# Mutations in a nanobody designed against an archaeal ferredoxin

An arginine near the C-terminus of the target, a ferredoxin from a Candidatus Woesearchaeota archaeon, places a long, positively charged side chain beside a sheet bearing glutamates and isoleucines. The binder is a 117-residue nanobody directed at this site. Residues are numbered sequentially along each chain, without antibody-specific numbering.

Target sequence: MTEHEHEAVQQPVQGQKPEHKEESAPVAGKRYKVIFERPGCIGAAACAAVAPQFWEIVSDGKADLTGAKRLQNNEIHELEIDEKDLAVMKDAAEACPVTVIHIEDKKTGKRII

Starting nanobody: EVQLVESGGGLVQPGGSLRLSCVGSGRSLNSYDVGWYRQAPGQEPEFLARIFLFGGTSYADSVKGRFTISRDLAKSTVYLQMDYLKPEDTAVYYCNAQSANLEDEAWGQGTQVTVSS

Folding the sequences together gives this model.
């Protein structure tokens, strides 16, 4: 949320940014949401190579996100993850040659990736 | 650089509906993820919804089921349909565009929504 975190955290404000502090309510459930846009997947398999516990290439040549809710007629996969899985999921998203794996911080709405 | 202008805000009674528009210019919105946030006086900004490059959407739990994000890329416009509005939805609403690599970001100036009898 501060300027020191700009490498990992997006700053969503133009003009004045509130710097103040406040106790945030705890986020119910897992902190992060992974959103996979399956129509953009080209089947590069980098995600499955990096994080085989979460990603599998299946019979139509595209990835599935293991354990995800499948929305919009299987076009969107959503999975909530906690802190212990963030690093490996971020690595998988970064390895993908197209930008179809997104990670949001549920507490703030900010993009991790 | 992309420039964003919100419109469609106004005064509406509880239970009513509004549709907000976010028009992009300077660059097409077809290479941006577009989101909506709101801020009430004295509050931190609150994320509401986002639409991604390939049409996927994400909603904050607080508005899921009442708000719907959509887009018309030919018009360079993203919409937020807000149904069953409550006094607690009163805020300034902002759209945000972020390039897929997260290197470019733009915010609109905001549009006021007031839900009151």
């Amino acid at each position: 949320m501060t300027e020191h975190e700009h490498e990992a955290v997006q700053q969503p404000v133009q003009g004045q940014k509130p710097e103040h502090k406040e106790e945030s309510a705890p986020v119910a459930g897992k902190r992060y949401k992974v959103i996979f846009e399956r129509p953009g997947c080209i089947g590069a398999a980098a995600c499955a190579a990096v994080a085989p516990q979460f990603w599998e290439i299946v019979s139509d040549g595209k990835a599935d996100l293991t354990g995800a809710k499948r929305l919009q007629n299987n076009e969107i996969h959503e999975l909530e993850i906690d802190e212990k899985d963030l690093a490996v999921m971020k690595d998988a998203a970064e390895a993908c040659p197209v930008t179809v794996i997104h990670i949001e911080d549920k507490k703030t709405g900010k993009r991790i990736i | 650089e992309v420039q964003l202008v919100e419109s469609g805000g106004g005064l509406v009674q509880p239970g009513g509906s509004l549709r907000l528009s976010c028009v992009g210019s300077g660059r097409s919105l077809n290479s941006y993820d577009v989101g909506w946030y709101r801020q009430a006086p004295g509050q931190e900004p609150e994320f509401l919804a986002r639409i991604f490059l390939f049409g996927g959407t994400s909603y904050a739990d607080s508005v899921k089921g009442r708000f719907t994000i959509s887009r018309d890329l030919a018009k360079s416009t993203v919409y937020l349909q807000m149904d069953y509005l409550k006094p607690e939805d009163t805020a300034v609403y902002y759209c945000n565009a972020q390039s897929a690599n997260l290197e470019d970001e733009a915010w609109g100036q905001g549009t006021q929504v007031t839900v009151s009898s």

At the start, the binder's CDR2 loop lies across the target's sheet, making backbone hydrogen bonds to target Glu37, while residues from all three CDRs meet target Arg111. Each trial mutates the best design so far, called the parent, and is compared with it. All structures and outcomes here are predicted by computer, and none is measured experimentally.

Trial 1. Binder glycine 56, in CDR2, is mutated to valine. The glycine contributes only a backbone hydrogen bond to target Glu37. The modelled interface deteriorates, and the starting design remains the parent. Valine keeps the bond and adds contact with target Glu37 and Ile76, but the binder shifts and its Thr57 and Leu102 lose their contacts with target Gln72 and Arg111, respectively. A branched side chain may be awkward so close to the sheet.

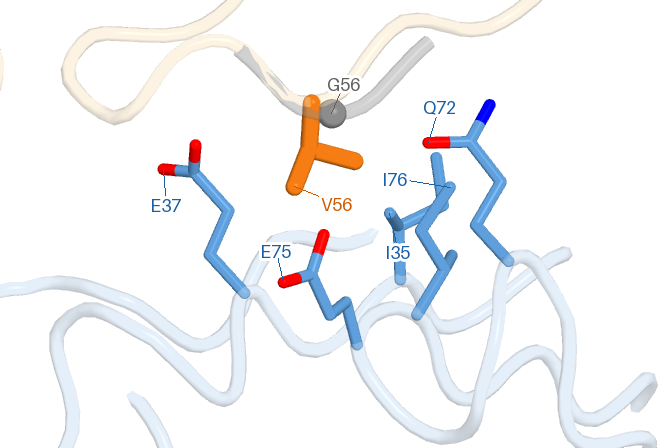
Glycine 56 to valine, with the old residue in gray, the new in orange, and target residues including Glu37 and Ile76 in blue. Throughout, dashed lines are the polar contacts of just the one model drawn; the text goes by what most predictions agree on, which may be fewer bonds.

Trial 2. The same glycine 56, with its backbone bond to target Glu37, is mutated to alanine. This variant outperforms the parent in silico and replaces it. Alanine retains the bond and touches target Glu37 and Ile76, as valine does. The binder resettles: its Thr57 and Ser58 give up hydrogen bonds to target Gln72 and Lys33, while its Phe52 reaches target Glu104 and its Phe54 reaches target Pro39. A methyl group probably fills the available space without crowding it.

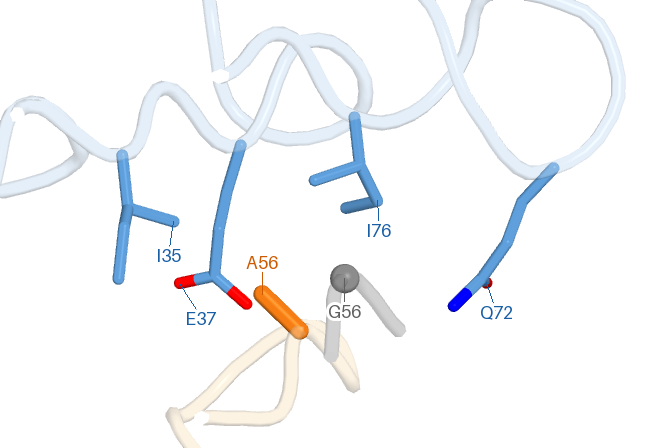
Glycine 56 to alanine, near target Ile35, Glu37, Gln72 and Ile76.

Trial 3. Three binder mutations enter together: phenylalanine 52 to tyrosine in CDR2, and serine 99 to threonine and leucine 102 to proline in CDR3. Phe52 rests against target Ile35, Glu37, His102, Glu104 and Arg111, Ser99 has no persistent partner, and Leu102 touches target Arg111 and Ile113. The modelled interface improves, and all three are carried forward. Tyrosine leaves target Ile35 but adds a hydrogen bond to target Glu104, while neither new CDR3 residue holds a lasting contact. A hydroxyl suits the nearby carboxylate, although this trial cannot separate the three effects.

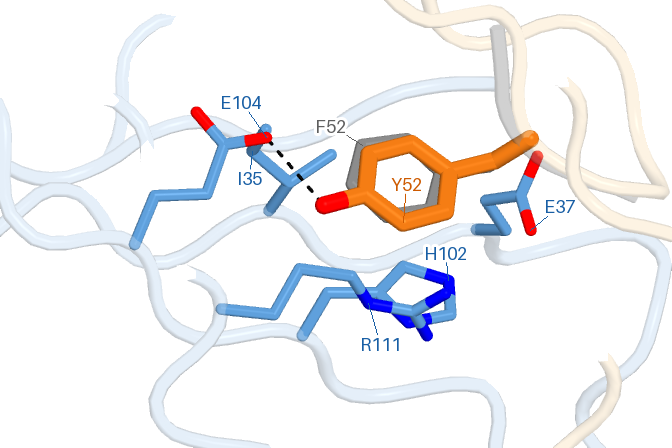
Phenylalanine 52 to tyrosine, among target Ile35, Glu37, His102, Glu104 and Arg111.

Trial 4. Binder arginine 50, in CDR2, is mutated to lysine. The arginine forms a salt bridge with target Glu104, hydrogen-bonds to the backbone of target Gly109, and lies against target Arg111 despite their like charges. The modelled interface deteriorates sharply, and the arginine stays. Lysine only grazes these partners, and new contacts elsewhere do not compensate. Positive charge alone appears insufficient: arginine's flat guanidinium group can donate hydrogen bonds in several directions and stack against another arginine.

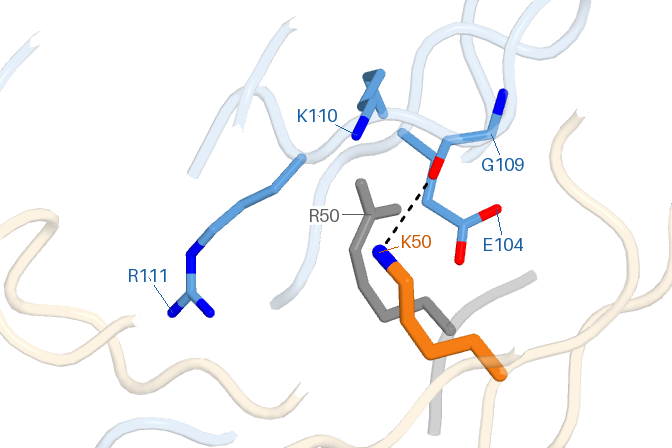
Arginine 50 to lysine, facing target Glu104, Gly109, Lys110 and Arg111.

Trial 5. The binder mutations are arginine 50 to histidine, alanine 56 to tyrosine and, in CDR3, alanine 100 to arginine. Arg50 engages target Glu104, Gly109 and Arg111, Ala56 meets target Glu37 and Ile76, and Ala100 touches target Thr99. The variant underperforms in silico by a wide margin and is dropped. Tyr56 gains contact with target Ile35 and a hydrogen bond to target Glu78, and Arg100 bonds to the backbone of target Glu94, Cys96 and Val98. His50, however, retains only target Arg111. Losing the salt bridge is a plausible cause, as in trial 4, but no mutation is isolated.

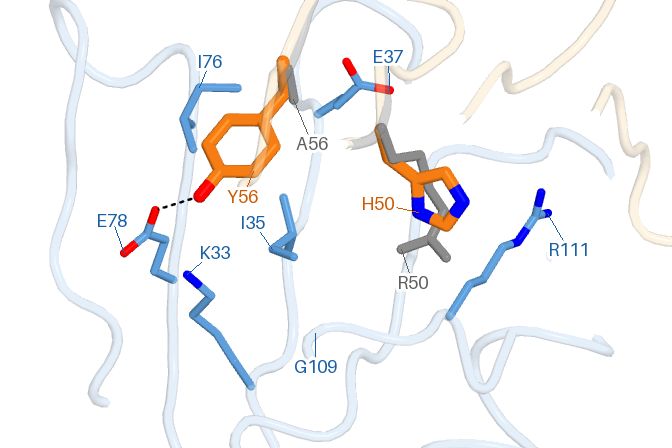
Alanine 56 to tyrosine and arginine 50 to histidine, with the old binder laid onto the new pose, near target Glu37, Ile76, Glu78 and Arg111.

Trial 6. Binder phenylalanine 54, in CDR2, is mutated to leucine. Its backbone bonds to target Glu37, and it nestles against that residue, Pro39 and Gly40 in a helix, and Val100 in a loop. The modelled interface deteriorates, so the parent stands. Leucine keeps only the contacts with target Glu37. Although hydrophobic, it probably lacks the reach and flat face needed to cover this patch.

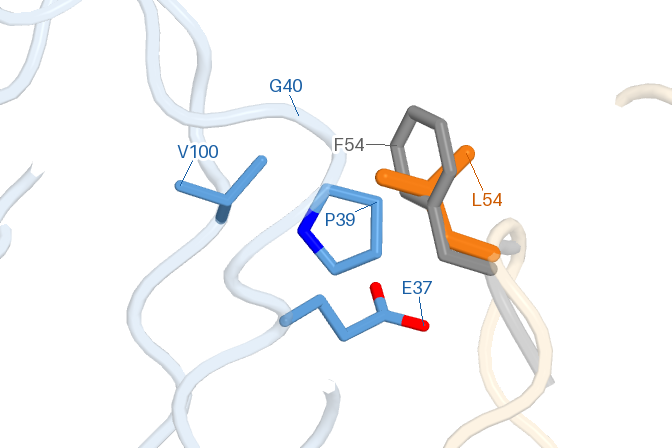
Phenylalanine 54 to leucine, beside target Glu37, Pro39, Gly40 and Val100.

Trial 7. Binder tyrosine 52 is mutated to histidine. The tyrosine contacts target Glu37, His102, Glu104 and Arg111, and hydrogen-bonds to Glu104. A large deterioration of the modelled interface follows, and tyrosine is retained. Histidine still forms the hydrogen bond, but its ring no longer lies against target Glu104 or Arg111. The bond alone is therefore unlikely to be enough, and the larger ring seems to matter.

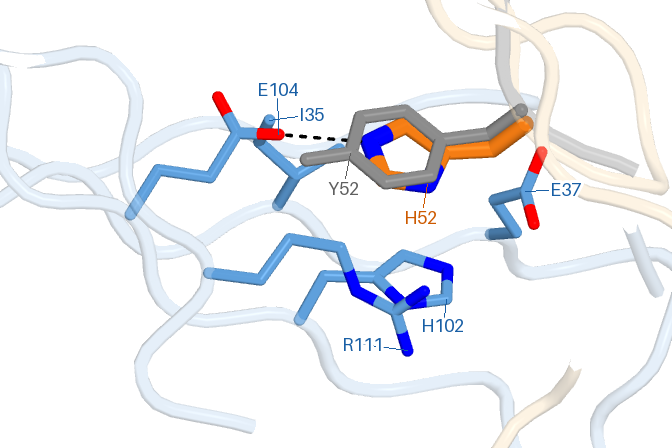
Tyrosine 52 to histidine, with target Glu37, His102, Glu104 and Arg111.

Trial 8. Binder serine 58, a CDR2 residue that hydrogen-bonds to target Glu104, is mutated to threonine. The modelled interface is essentially unchanged, and the parent keeps its serine. Threonine preserves the bond and adds contact with target Ile35 and Glu104. The shared hydroxyl may be what counts, with the extra methyl tolerated but of no evident benefit.

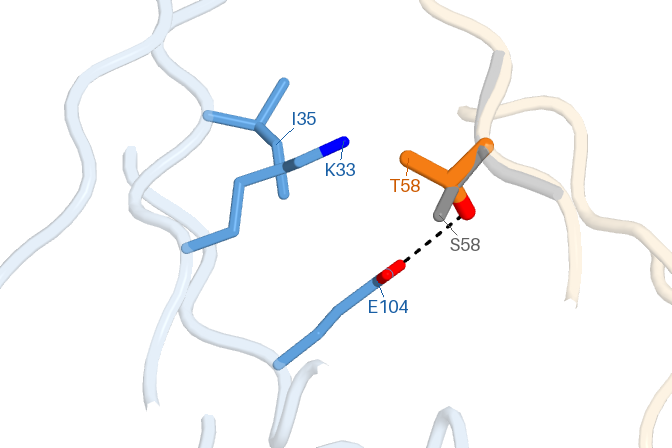
Serine 58 to threonine, near target Lys33, Ile35 and Glu104.

Trial 9. Binder phenylalanine 54, which covers target Glu37, Pro39, Gly40 and Val100, is mutated to glutamate. The variant underperforms in silico and is set aside. Glutamate keeps the backbone bond and contact with target Glu37 but leaves the rest of the patch. An acid is a poor chemical match here, yet uncharged leucine loses the same contacts, so the missing ring is the likelier cause.

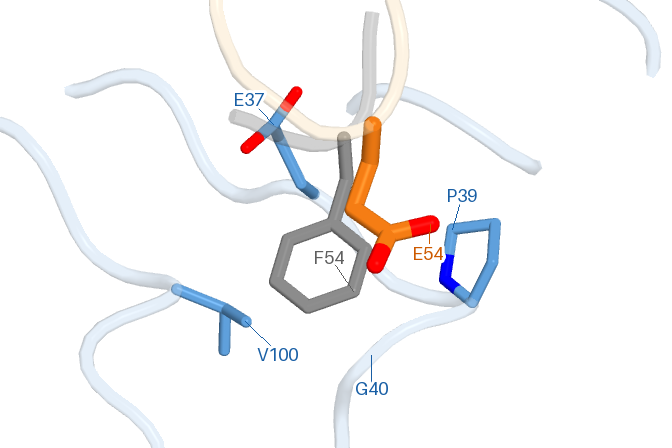
Phenylalanine 54 to glutamate, facing target Glu37, Pro39, Gly40 and Val100.

Trial 10. Binder alanine 100, which touches target Thr99, is mutated to histidine. The variant performs on a par with the parent in silico and is not adopted. Histidine meets the same threonine and finds no further partner, suggesting that this position has spare room but gains little from the ring.

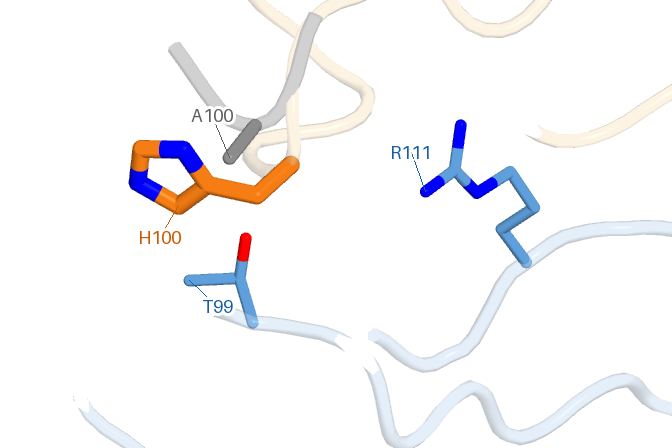
Alanine 100 to histidine, near target Thr99 and Arg111.

Trial 11. Binder tyrosine 52, hydrogen-bonded to target Glu104 and in contact with target Glu37, His102 and Arg111, is mutated back to phenylalanine. The modelled interface deteriorates, and tyrosine stays. Phenylalanine regains target Ile35 but loses Glu104, and binder Arg50 no longer lies against target Arg111. Because only the hydroxyl is removed, the result suggests that it contributes to the gain in trial 3.

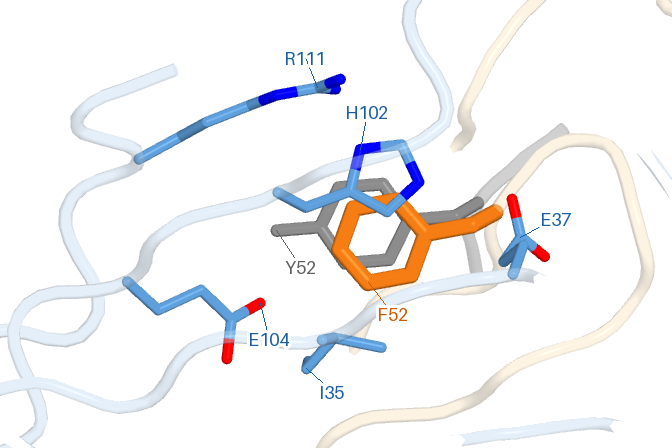
Tyrosine 52 to phenylalanine, among target Ile35, Glu37, His102, Glu104 and Arg111.

Trial 12. Binder phenylalanine 54 is mutated to isoleucine, replacing the residue that bonds to target Glu37 and covers target Pro39, Gly40 and Val100. In silico, the variant underperforms severely and is discarded. Isoleucine touches only target Glu37 and, unlike leucine or glutamate, also loses the backbone hydrogen bond. Branching next to the backbone may disturb the loop, adding to the cost of losing the ring.

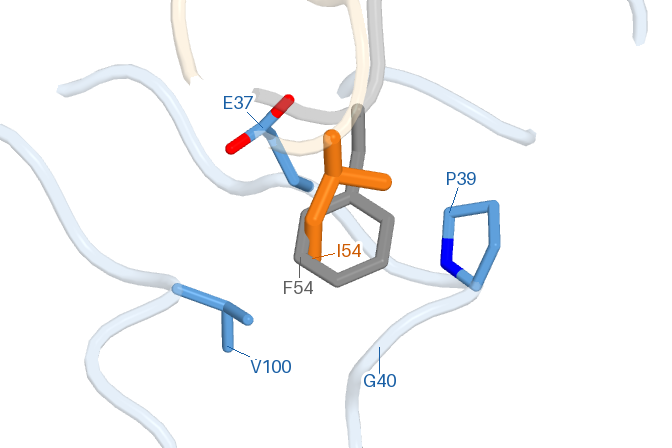
Phenylalanine 54 to isoleucine, beside target Glu37, Pro39, Gly40 and Val100.

Trial 13. Binder aspartate 33, in CDR1, is mutated to histidine. The aspartate lies against target Arg111 and forms a salt bridge with it. The modelled interface improves, and the variant becomes the parent. Histidine stays against the arginine without the salt bridge. Elsewhere, binder Tyr52 gains contact with target Ile35, binder Ser58 bonds to target Lys33, and the backbone of binder Thr99 bonds to target Arg111. The ring may position the arginine well for CDR3, although the contacts do not establish why this outweighs a charge pair.

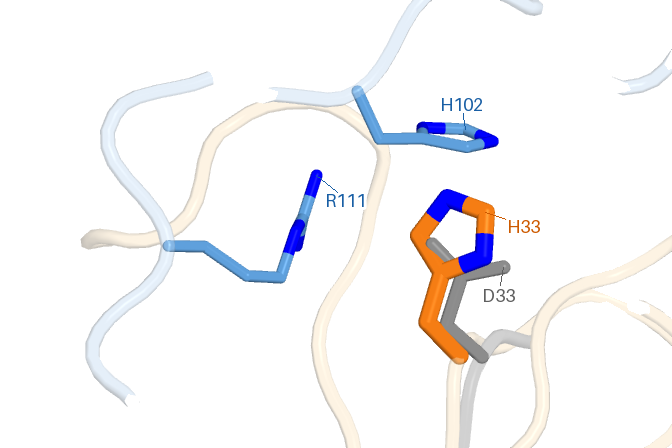
Aspartate 33 to histidine, next to target His102 and Arg111.

Trial 14. The binder mutations are histidine 33 to aspartate, tyrosine 52 to phenylalanine and, in CDR2, leucine 53 to arginine. His33 contacts target Arg111, Tyr52 spans target Ile35, Glu37, His102 and Arg111 while bonding to Glu104, and Leu53 only brushes target Glu37. The modelled interface deteriorates greatly, leaving the parent in place. Asp33 restores the salt bridge but sits near the like-charged target Glu37, Phe52 loses its hydrogen bond, and Arg53 bonds to target Val98 and Thr99. Backbone bonds from binder Thr99 and Ala100 to target Arg111 disappear. The two reversions probably contribute, and the effect of Arg53 is unresolved.

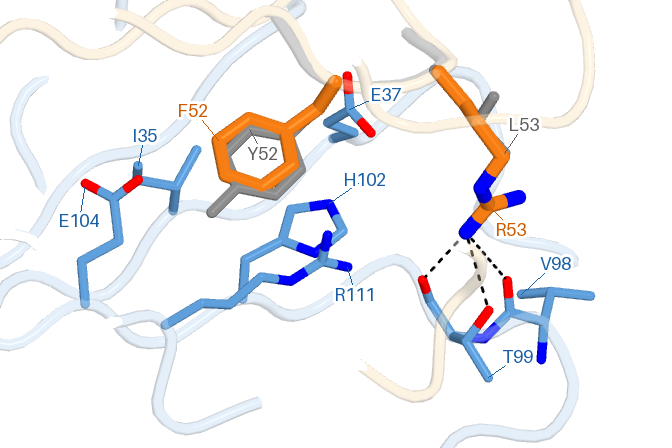
Tyrosine 52 to phenylalanine and leucine 53 to arginine, with the old binder laid onto the new pose, near target Glu37, Val98, Thr99 and Glu104.

Trial 15. Three mutations fall in the binder's CDR2: tyrosine 52 to histidine, phenylalanine 54 to aspartate and serine 58 to threonine. Tyr52 and Phe54 together cover the target surface from Arg111 to Pro39, and Ser58 bonds to target Lys33 and Glu104. The variant heavily underperforms in silico and is rejected. It cannot be placed reliably on the target, so no contacts are assigned. Replacing both large rings is the likely cause, given the earlier single mutations at these positions.

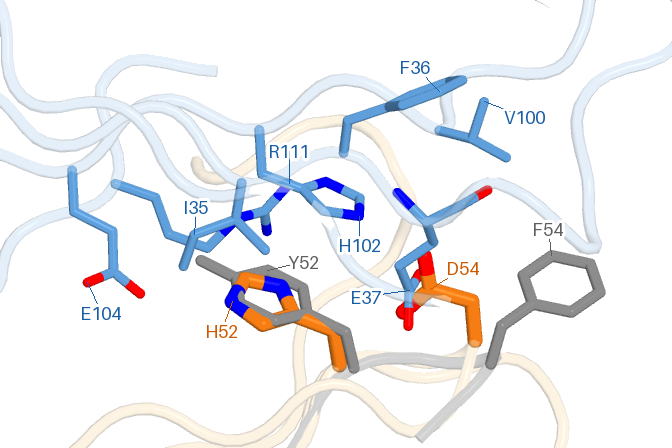
Tyrosine 52 to histidine and phenylalanine 54 to aspartate, laid onto the parent's pose, near target Glu37, Val100, Glu104 and Arg111.

Trial 16. Three binder positions revert: histidine 33 to aspartate, tyrosine 52 to phenylalanine and proline 102 to leucine. All three touch target Arg111 in the parent, where Tyr52 also bonds to target Glu104 and Pro102 reaches target Ile113. The modelled interface deteriorates, and none is kept. The salt bridge returns and leucine matches proline's contacts, but the bond to target Glu104 from position 52 is lost, as are those from binder Gln98 and Thr99 to target Arg111 and from binder Ser58 to target Lys33. These losses may outweigh the salt bridge, though the individual effects are not separated.

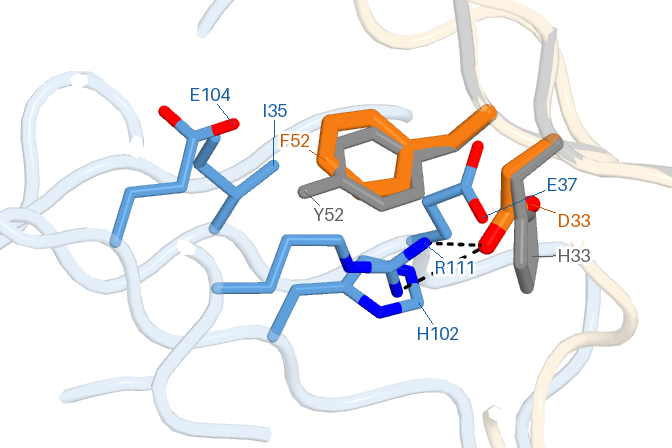
Tyrosine 52 to phenylalanine and histidine 33 to aspartate, with the old binder laid onto the new pose, near target Glu104 and Arg111.

Trial 17. Binder serine 58, now bonded to both target Lys33 and Glu104, is mutated to threonine. The modelled interface holds about level, and serine remains. Threonine keeps the bond to target Glu104, drops the one to Lys33 and touches target Ile35, which binder Tyr52 vacates. The gains and losses appear to balance.

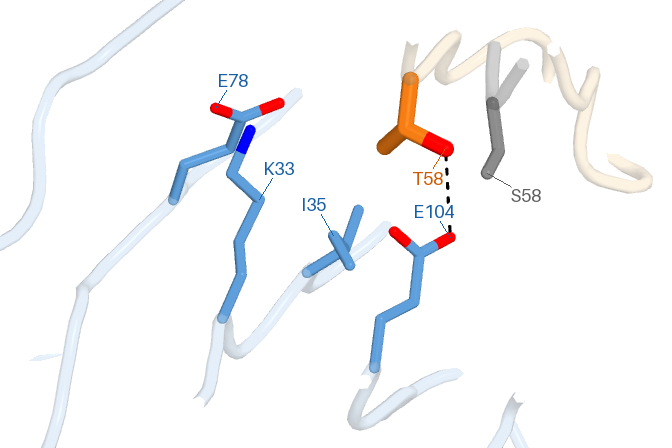
Serine 58 to threonine, with target Lys33, Ile35, Glu78 and Glu104.

Trial 18. Binder phenylalanine 54, in contact with target Glu37, Pro39, Gly40 and Val100, is mutated to serine. The result is a steep deterioration of the modelled interface, and the parent is retained. Serine adds a side-chain hydrogen bond to target Glu37 but leaves the rest of the patch, and binder Gly55 and Ala56 lose their backbone bonds to that glutamate. The ring may both cover the patch and help hold the loop in place.

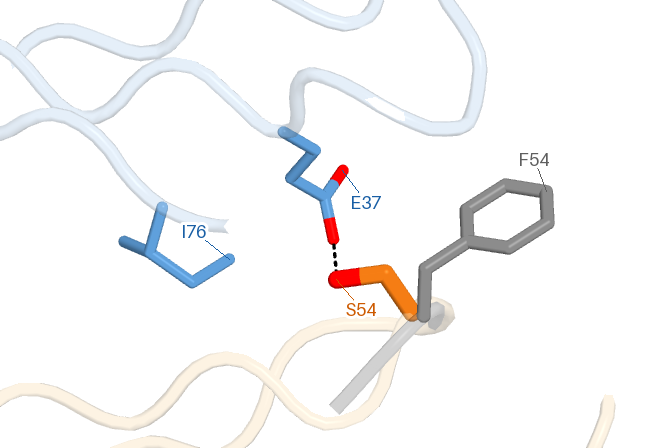
Phenylalanine 54 to serine, with the old binder laid onto the new pose, near target Glu37 and Ile76.

Trial 19. Binder tyrosine 52, which bonds to target Glu104 and meets target Ile35, Glu37, His102 and Arg111, is mutated to phenylalanine, this time alongside binder His33. The variant underperforms in silico, so tyrosine is kept. Phenylalanine touches target Glu104 without bonding to it and loses contact with target Arg111. As in trial 11, the hydroxyl appears useful.

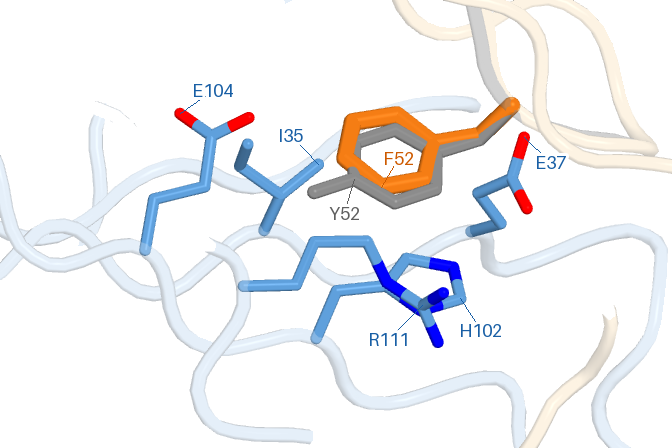
Tyrosine 52 to phenylalanine, with the old binder laid onto the new pose, near target Ile35, Glu37, His102, Glu104 and Arg111.

The best design overall comes from trial 13. It carries aspartate 33 to histidine, phenylalanine 52 to tyrosine, glycine 56 to alanine, serine 99 to threonine and leucine 102 to proline. It far outperforms the starting design in silico and its interface is predicted with confidence, although whether it binds is unknown.

Final nanobody: EVQLVESGGGLVQPGGSLRLSCVGSGRSLNSYHVGWYRQAPGQEPEFLARIYLFGATSYADSVKGRFTISRDLAKSTVYLQMDYLKPEDTAVYYCNAQTANPEDEAWGQGTQVTVSS

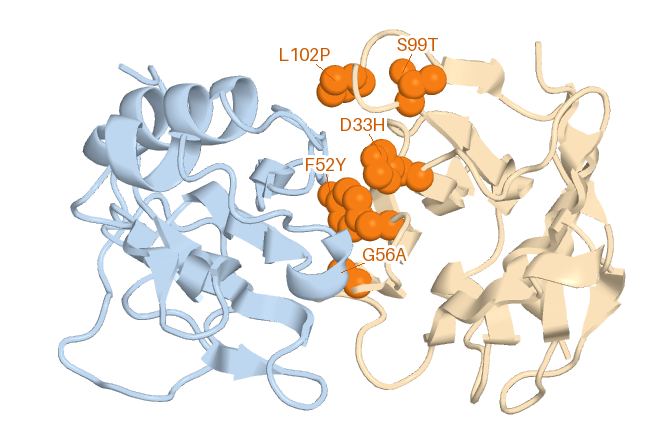
The final complex, with the target in pale blue, the binder in pale orange, and side chains that differ from the start as orange spheres.

For this target, the predictions favor an interface carried by the binder's CDR2. Position 50 needs arginine to link target Glu104, Gly109 and Arg111. Position 52 does best with tyrosine, combining a large ring with a hydroxyl for target Glu104. Position 54 needs phenylalanine's broad face over target Pro39, Gly40 and Val100, with the backbone of binder residues 54 to 56 bonded to target Glu37. Alanine is preferred at position 56, and serine or threonine serves at 58. Against target Arg111, histidine at binder position 33 is favored over aspartate, with CDR3 supplying hydrogen bonds. Binder position 100 accepts alanine or histidine, and the separate value of binder Thr99 and Pro102 is unsettled.

The predictions argue against lysine at binder position 50, a smaller ring or missing hydroxyl at 52, non-aromatic side chains at 54, and valine at 56. They also caution against seeking an extra salt bridge or hydrogen bond at the expense of close packing and the existing bonds to target Glu37, Glu104 and Arg111.